Nanobody mutations at the surface of a deformylase

A tryptophan on one of the target's helices offers a broad, flat ring for a binder to lean on. Nearby lie a loop containing a cysteine and a stretch of strand with exposed backbone. The target is formylmethionine deformylase from Coriobacteriales, possibly just one domain of it.

The target sequence is MVCDLVKDRAELTKAAQPATAEDSAVAQDVEDTLASLDDASCLAANQIGYPKAIGAYRDNRGRIHVLFNPAITSKMQPFKTQEGCLTKDEPSRVTRYRRIRVSYDALEAGKLVHHEKAFGDWYAEMVQHIVDHIAGAYV

Our starting nanobody is QVQLVESGGGLVQAGGSLRLSCAASGFTVSKYVMAWYRQAPGKEREWVAAIFPVLVSSKYADSVKGRFTISRDNAKNTVYLQMNSLKPEDTAVYYCYVFDGTDYWGQGTQVTVSA

Folding the sequences together gives this model.
């Protein structure tokens, strides 16, 4: 289901709870909502009102990838930049890493399956932005 | 050496249109957030619009939404601000801005909107 975006800072700054396979409806709402947004490349569940550790990003072919419980396990090559977000009016100043490794789960045949993957450049920035939202950072 | 050079300002009557340009050198505009700010006499500089390389494409201040459009031409390394339905309150010096860990500002271009 496509959901409205949350803009309330107090709600956006609450840390999310771990997600399980029982949160598949939340994951579907995140996916459906991101698919409906022409002007966004990623979305976290708390941006649609669910304090669960779920986020999604869009790849360069338009496919949406949903991450459960993402955690950054290594990071290299810091840089300073600004970022925009649909749930915050002004750009944020951030330090990001050009290369990261991420531990996460994916929902496969009704079960969470563990993955670890390297992300670079724009995808690294997308995932770091998602992880920040899950942690309750106001970005 | 990073440089930002604004152009395209001028005098226009209310309801009219202008297109501002920000020619950039020393970096690639498509890899950074590029923004427009404006400053009216006796007021603080205020954010107007930004165009992004990732996450979102563009964002606007509430006062200009639906009237202004930010865009870029990567081949010319240039950012634009298309200003339509201009109002006297849009009268200001408009500045191009980029942040890479250091703040860089252009010299500004004057926009004057007469009644």
């Amino acid at each position: 289901m496509v959901c409205d975006l949350v803009k309330d800072r107090a709600e956006l700054t609450k840390a999310a709870q771990p997600a399980t396979a029982e949160d598949s409806a939340v994951a579907q709402d995140v996916e459906d909502t991101l698919a409906s947004l022409d002007d966004a490349s990623c979305l976290a569940a708390n941006q649609i009102g669910y304090p669960k550790a779920i986020g999604a990003y869009r790849d360069n072919r338009g496919r949406i990838h949903v991450l459960f419980n993402p955690a950054i396990t290594s990071k290299m090559q810091p840089f300073k930049t600004q970022e925009g977000c649909l749930t915050k009016d002004e750009p944020s100043r951030v330090t990001r890493y050009r290369r990261i490794r991420v531990s996460y789960d994916a929902l496969e045949a009704g079960k969470l399956v563990h993955h670890e993957k390297a992300f670079g450049d724009w995808y690294a920035e997308m995932v770091q932005h998602i992880v920040d939202h899950i942690a309750g950072a106001y970005v | 050496q990073v440089q930002l050079v604004e152009s395209g300002g001028g005098l226009v009557q209310a309801g009219g249109s202008l297109r501002l340009s920000c020619a950039a050198s020393g970096f690639t505009v498509s890899k950074y957030v590029m923004a427009w700010y404006r400053q009216a006499p006796g007021k603080e500089r205020e954010w107007v619009a930004a165009i992004f390389p990732v996450l979102v494409s563009s964002k606007y201040a509430d006062s200009v939404k639906g009237r202004f459009t930010i865009s870029r031409d990567n081949a010319k390394n240039t950012v634009y601000l298309q200003m339509n339905s201009l109002k006297p309150e849009d009268t200001a010096v408009y500045y191009c801005y980029v942040f890479d860990g250091t703040d860089y500002w252009g010299q500004g271009t004057q926009v004057t909107v007469s009644a």

Numbering runs sequentially along each chain, with no antibody scheme. Computation supplies every structure here, and every verdict on whether a change helps, harms or maintains binding; nothing is measured. Each mutant is built on the best design so far, which we call the reference.

We begin with P to A at position 53, in CDR2, where the proline rests against that tryptophan, the target's W122. The mutant comes out behind in the prediction. Alanine hardly reaches W122, so we have probably lost useful ring-against-ring contact, along with proline's stiffening of the loop.

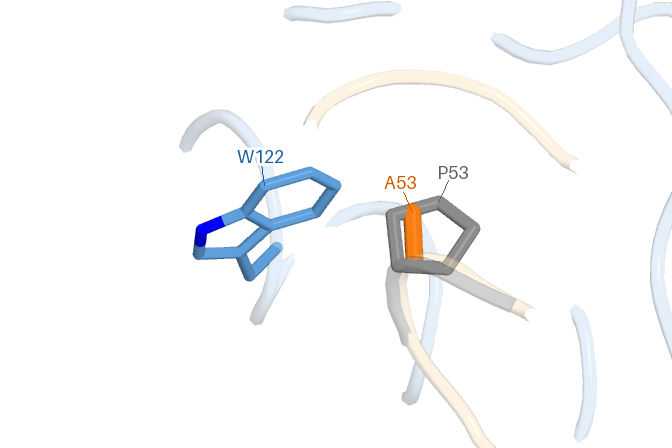
P to A at position 53 beside the target's W122, with the old side chain gray, the new one orange and target residues blue. Only one of the repeated predictions is pictured each time, with dashes for its possible hydrogen bonds; the description keeps to bonds found in a majority of the models.

Next is V to N at position 33, in CDR1, where valine touches the target's Q82. The prediction puts this one behind. Asparagine still touches Q82 but gains no hydrogen bond, so it may pay for burying a polar group with nothing in return.

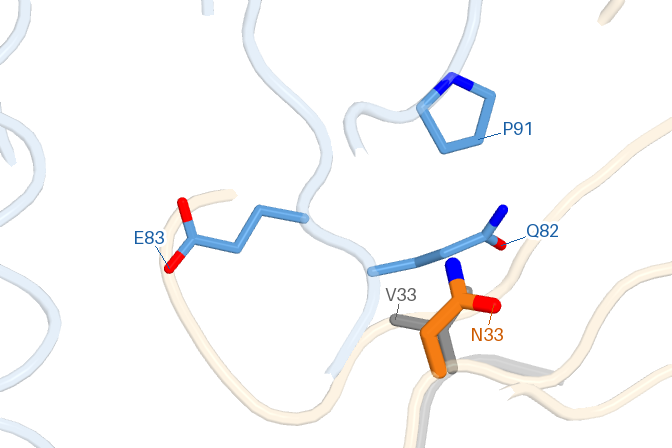
V to N at position 33, with the target's Q82, E83 and P91.

Now take F to P at position 52, whose aromatic ring lies across the target's E83, G84 and P91. This mutant comes out far behind, and the prediction cannot place it on the target with confidence. Losing the ring could be responsible, as could proline distorting CDR2.

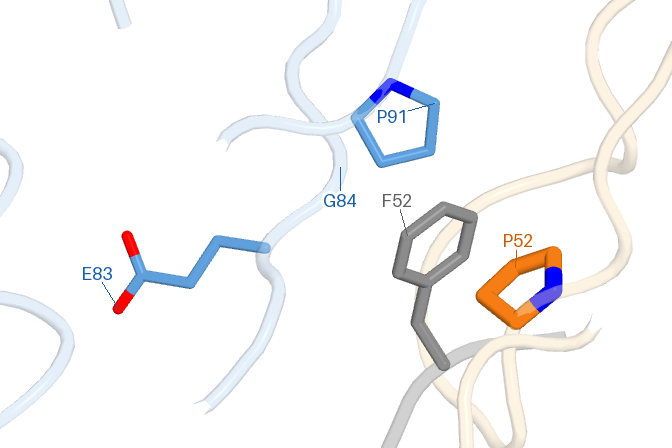
F to P at position 52, with the target's E83, G84 and P91.

With S to G at position 57, we change a serine that hydrogen bonds to the target's D39. In the prediction, it falls far behind. Glycine only grazes D39, suggesting that the loop in this reference depends on the serine's bonds or on its more restricted backbone.

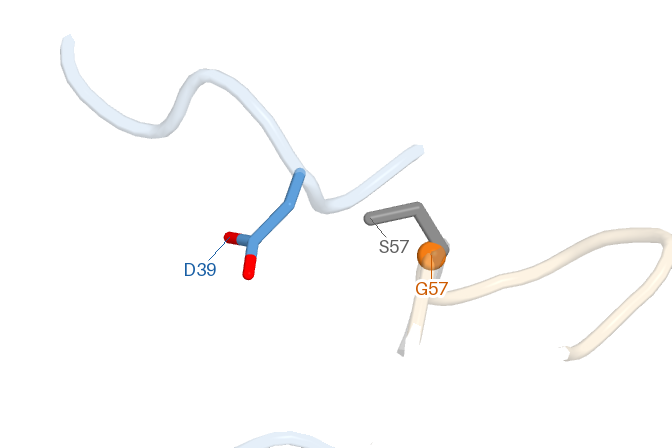
S to G at position 57, with the target's D39.

We move to CDR3 for F to L at position 99. Phenylalanine sits against the target's T81, Q82 and R93. The mutant comes out far ahead in the prediction and becomes the reference. Leucine contacts the target's K80 and T81, and the nanobody's framework Y37 gains a hydrogen bond to Q82. A smaller hydrophobic side chain plausibly lets this face settle closer to the strand.

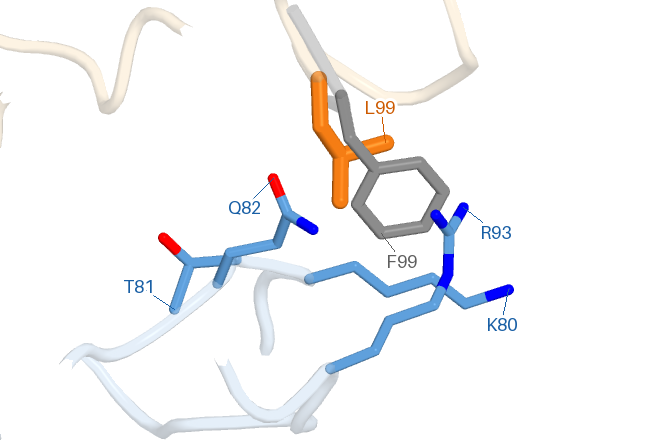
F to L at position 99, with the target's K80, T81, Q82 and R93.

Back in CDR2, we try P to W at position 53, again replacing the contact with the target's W122. It lands behind in the prediction. The new ring does meet W122, but the nanobody's V54 loses the target's M126. With both a smaller and a larger residue behind, proline's particular shape seems to matter.

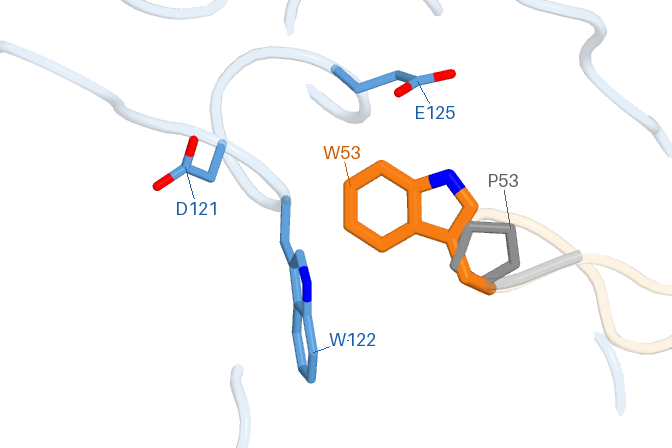
P to W at position 53, with the target's D121, W122 and E125.

Two mutations now arrive together, D to I at position 100 and G to N at position 101. Neither old residue has a steady target contact. The pair comes out ahead in the prediction, and both are carried forward. I100 merely brushes the target's K80, while N101 lies against F79 and hydrogen bonds to the K80 backbone through both its backbone and its side chain. Such bonds suit an exposed strand edge, though we cannot divide the credit between the mutations.

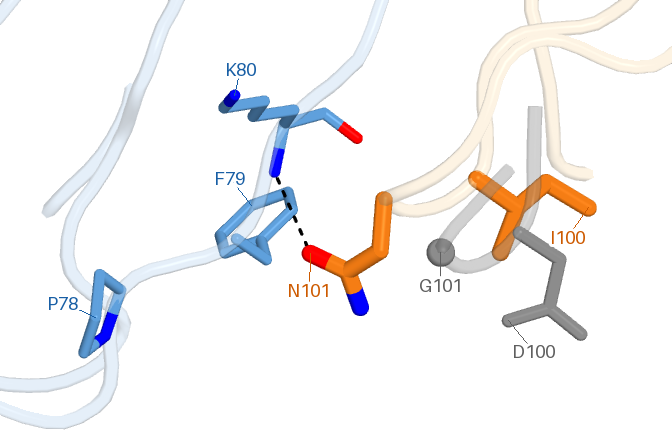
D to I at position 100 and G to N at position 101, with the target's P78, F79 and K80.

Consider L to E at position 99. In this reference, leucine touches the target's K80, T81, Q82 and R93, and its backbone hydrogen bonds to T81. The prediction places the mutant far behind. Glutamate forms a salt bridge with R93 but gives up the rest, and the nanobody's Y37 loses its bond to Q82. One charge pair apparently cannot replace a close hydrophobic fit.

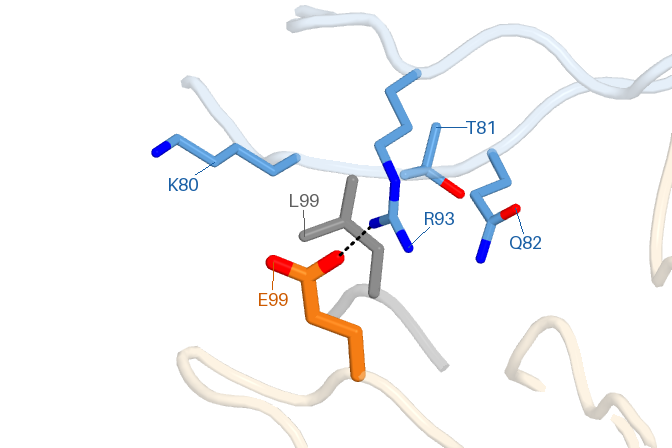
L to E at position 99, with the target's K80, T81, Q82 and R93.

Then come K to F at position 59 and Y to Q at position 97. The lysine, though near the target's positive K7, bonds to its L86 backbone and forms a salt bridge with D89; the tyrosine touches Q82. Together they come out behind in the prediction. F59 spreads over the target's loop from G84 to P91, and Q97 hydrogen bonds to Q82. But the nanobody's K65 also loses its salt bridge to D89, so leaving that acid without either lysine may be the cost.

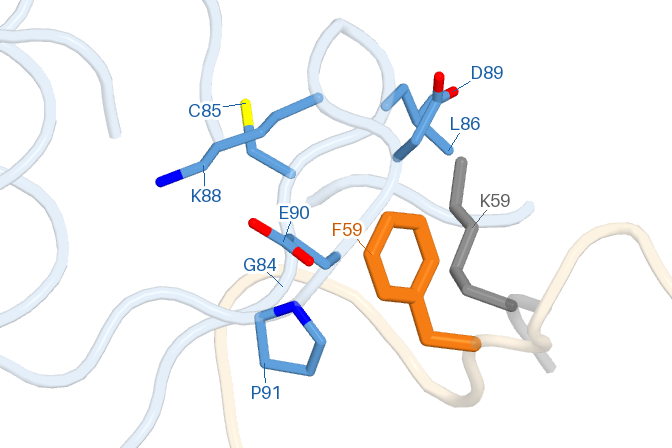
K to F at position 59, with the target's G84, C85, L86 and K88 through P91.

Our next mutant combines Y to R at position 32 with I to A at position 100. The old residues only skim the target's T81 and K80, respectively. This pair trails the reference in the prediction. Arginine finds no steady partner, and alanine still skims K80. Such faint contacts do not explain the result.

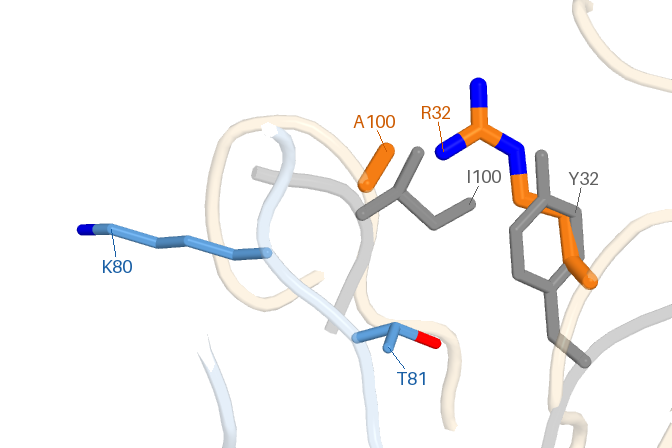
Y to R at position 32 and I to A at position 100, with the target's K80 and T81.

Now we pair A to V at position 50 with L to I at position 99. Alanine touches the target's P91, and leucine covers K80 through Q82 and R93. The predicted result is far behind. V50 scarcely meets P91, I99 keeps only a trace of contact with R93, and the nanobody's W47 loses the target's D89 and E90. Both new side chains branch next to the backbone and may fit poorly, but either could be responsible.

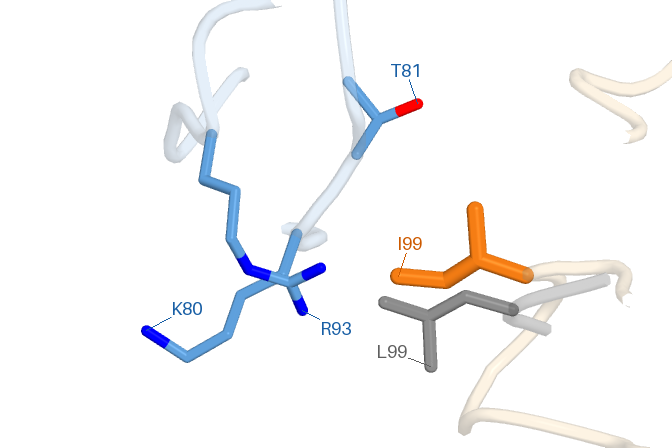
L to I at position 99, with the old binder laid onto the new pose, beside the target's K80, T81 and R93.

We revisit S to G at position 57, in a reference where serine now only grazes the target's D39. This time the mutant comes out level in the prediction, and serine stays. Glycine has no steady contact, and hydrogen bonds elsewhere rearrange. Perhaps the revised CDR3 makes the serine less necessary: the same mutation can have different effects in different backgrounds.

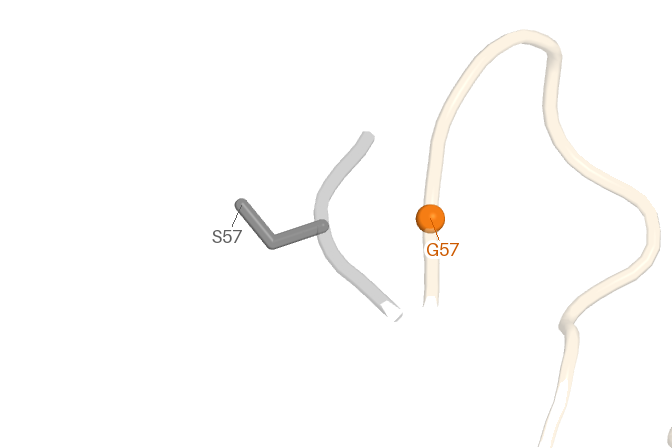
S to G at position 57, with no target residue close enough to be drawn.

Take L to R at position 55 together with N to Q at position 101. Leucine touches the target's G84, and asparagine holds F79 and the K80 backbone. The prediction has them behind. R55 lies against the target's D39 without a salt bridge, while Q101 loses the bonds to K80 and only brushes P78 through K80. Glutamine may be one carbon too long, although the arginine could also be the cause.

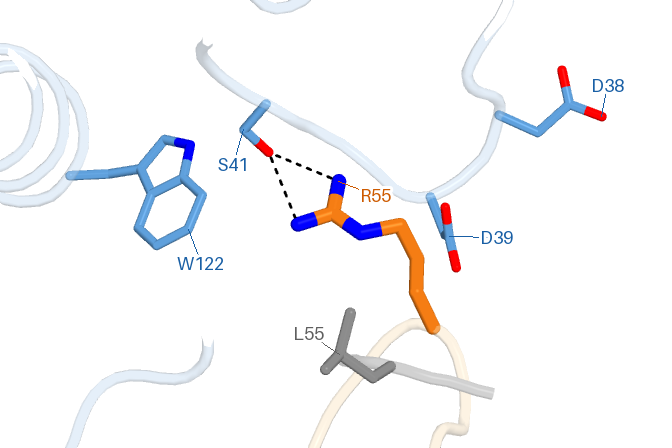
L to R at position 55, with the old binder laid onto the new pose, beside the target's D38, D39, S41 and W122.

D to N at position 103 alters a residue that forms a salt bridge with the target's R93. It comes out behind in the prediction. Asparagine has nearly the same shape but hardly contacts R93, which points to the negative charge as the useful feature.

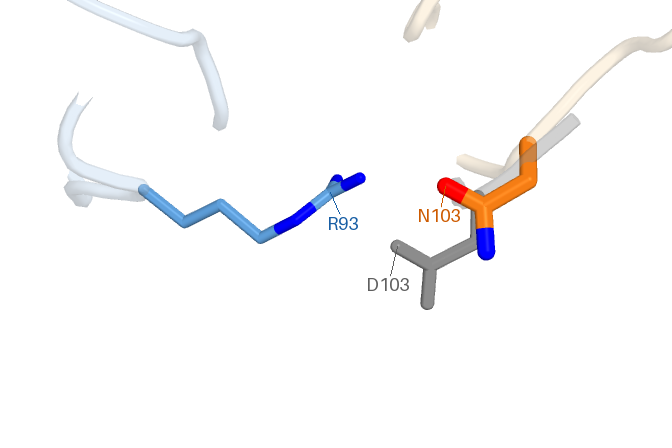
D to N at position 103, with the target's R93.

We turn to V to I at position 54, where valine leans on the target's W122. The prediction puts the mutant ahead, making it the reference. Isoleucine keeps W122 and also reaches E125, so its extra carbon probably fills space along the helix.

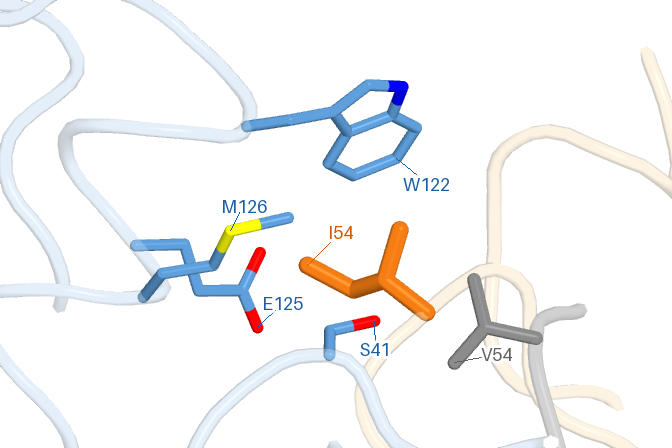
V to I at position 54, with the target's S41, W122, E125 and M126.

Here we combine I to R at position 54 with S to Y at position 57. Isoleucine touches the target's W122 and E125, and serine, in this reference, hydrogen bonds to D39. The mutant comes out far behind in the prediction. R54 retains only W122, and Y57 makes glancing contacts with D39, G84 and C85. The nanobody's P53 loses W122, and its L55 loses a backbone bond to the target's S41, suggesting that the added bulk of one or both displaces CDR2.

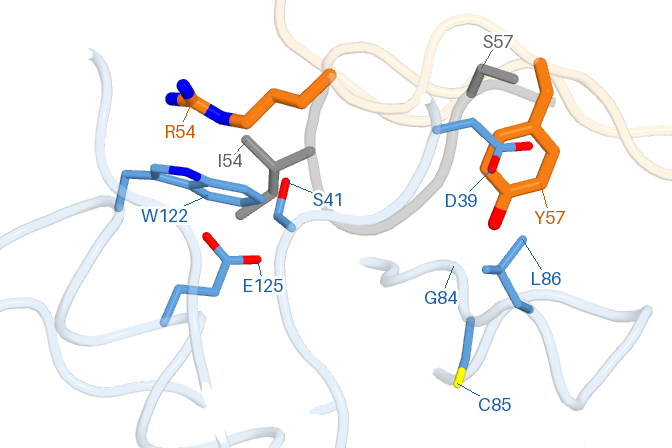
I to R at position 54 and S to Y at position 57, with the target's D39, S41, G84 through L86, W122 and E125.

The best design overall carries V to I at position 54, F to L at position 99, D to I at position 100 and G to N at position 101. It comes out far ahead of the start in the prediction, with a confidently modelled interface.

Its sequence is QVQLVESGGGLVQAGGSLRLSCAASGFTVSKYVMAWYRQAPGKEREWVAAIFPILVSSKYADSVKGRFTISRDNAKNTVYLQMNSLKPEDTAVYYCYVLINTDYWGQGTQVTVSA

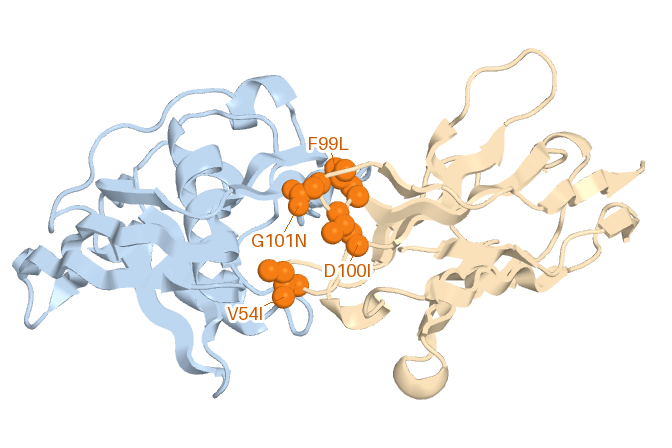
The final complex, with the target pale blue, the nanobody pale orange and the side chains that differ from the start as orange spheres.

So what does this target want? In CDR2, the predictions favor phenylalanine at 52 over the target's G84 and P91, with proline at 53 and isoleucine at 54 against W122. The nanobody's L55 and V56 continue this hydrophobic surface, S57 meets the target's D39, and lysines at 59 and 65 pair with D89. On the strand side, the predictions favor valine at 33 by the target's Q82, leucine at 99, and a negative charge at 103 facing R93. They also favor I100 and N101 as a pair, with the asparagine bonding to the target's K80 backbone.

They argue against a large ring or a charge at 99, and against shrinking or enlarging the proline at 53. With less certainty, since the mutations came in pairs, they discourage early branching at 50 and 99, arginine at 54 or 55, bulk at 57 and glutamine at 101. Throughout, a close fit tends to count for more in the predictions than added size.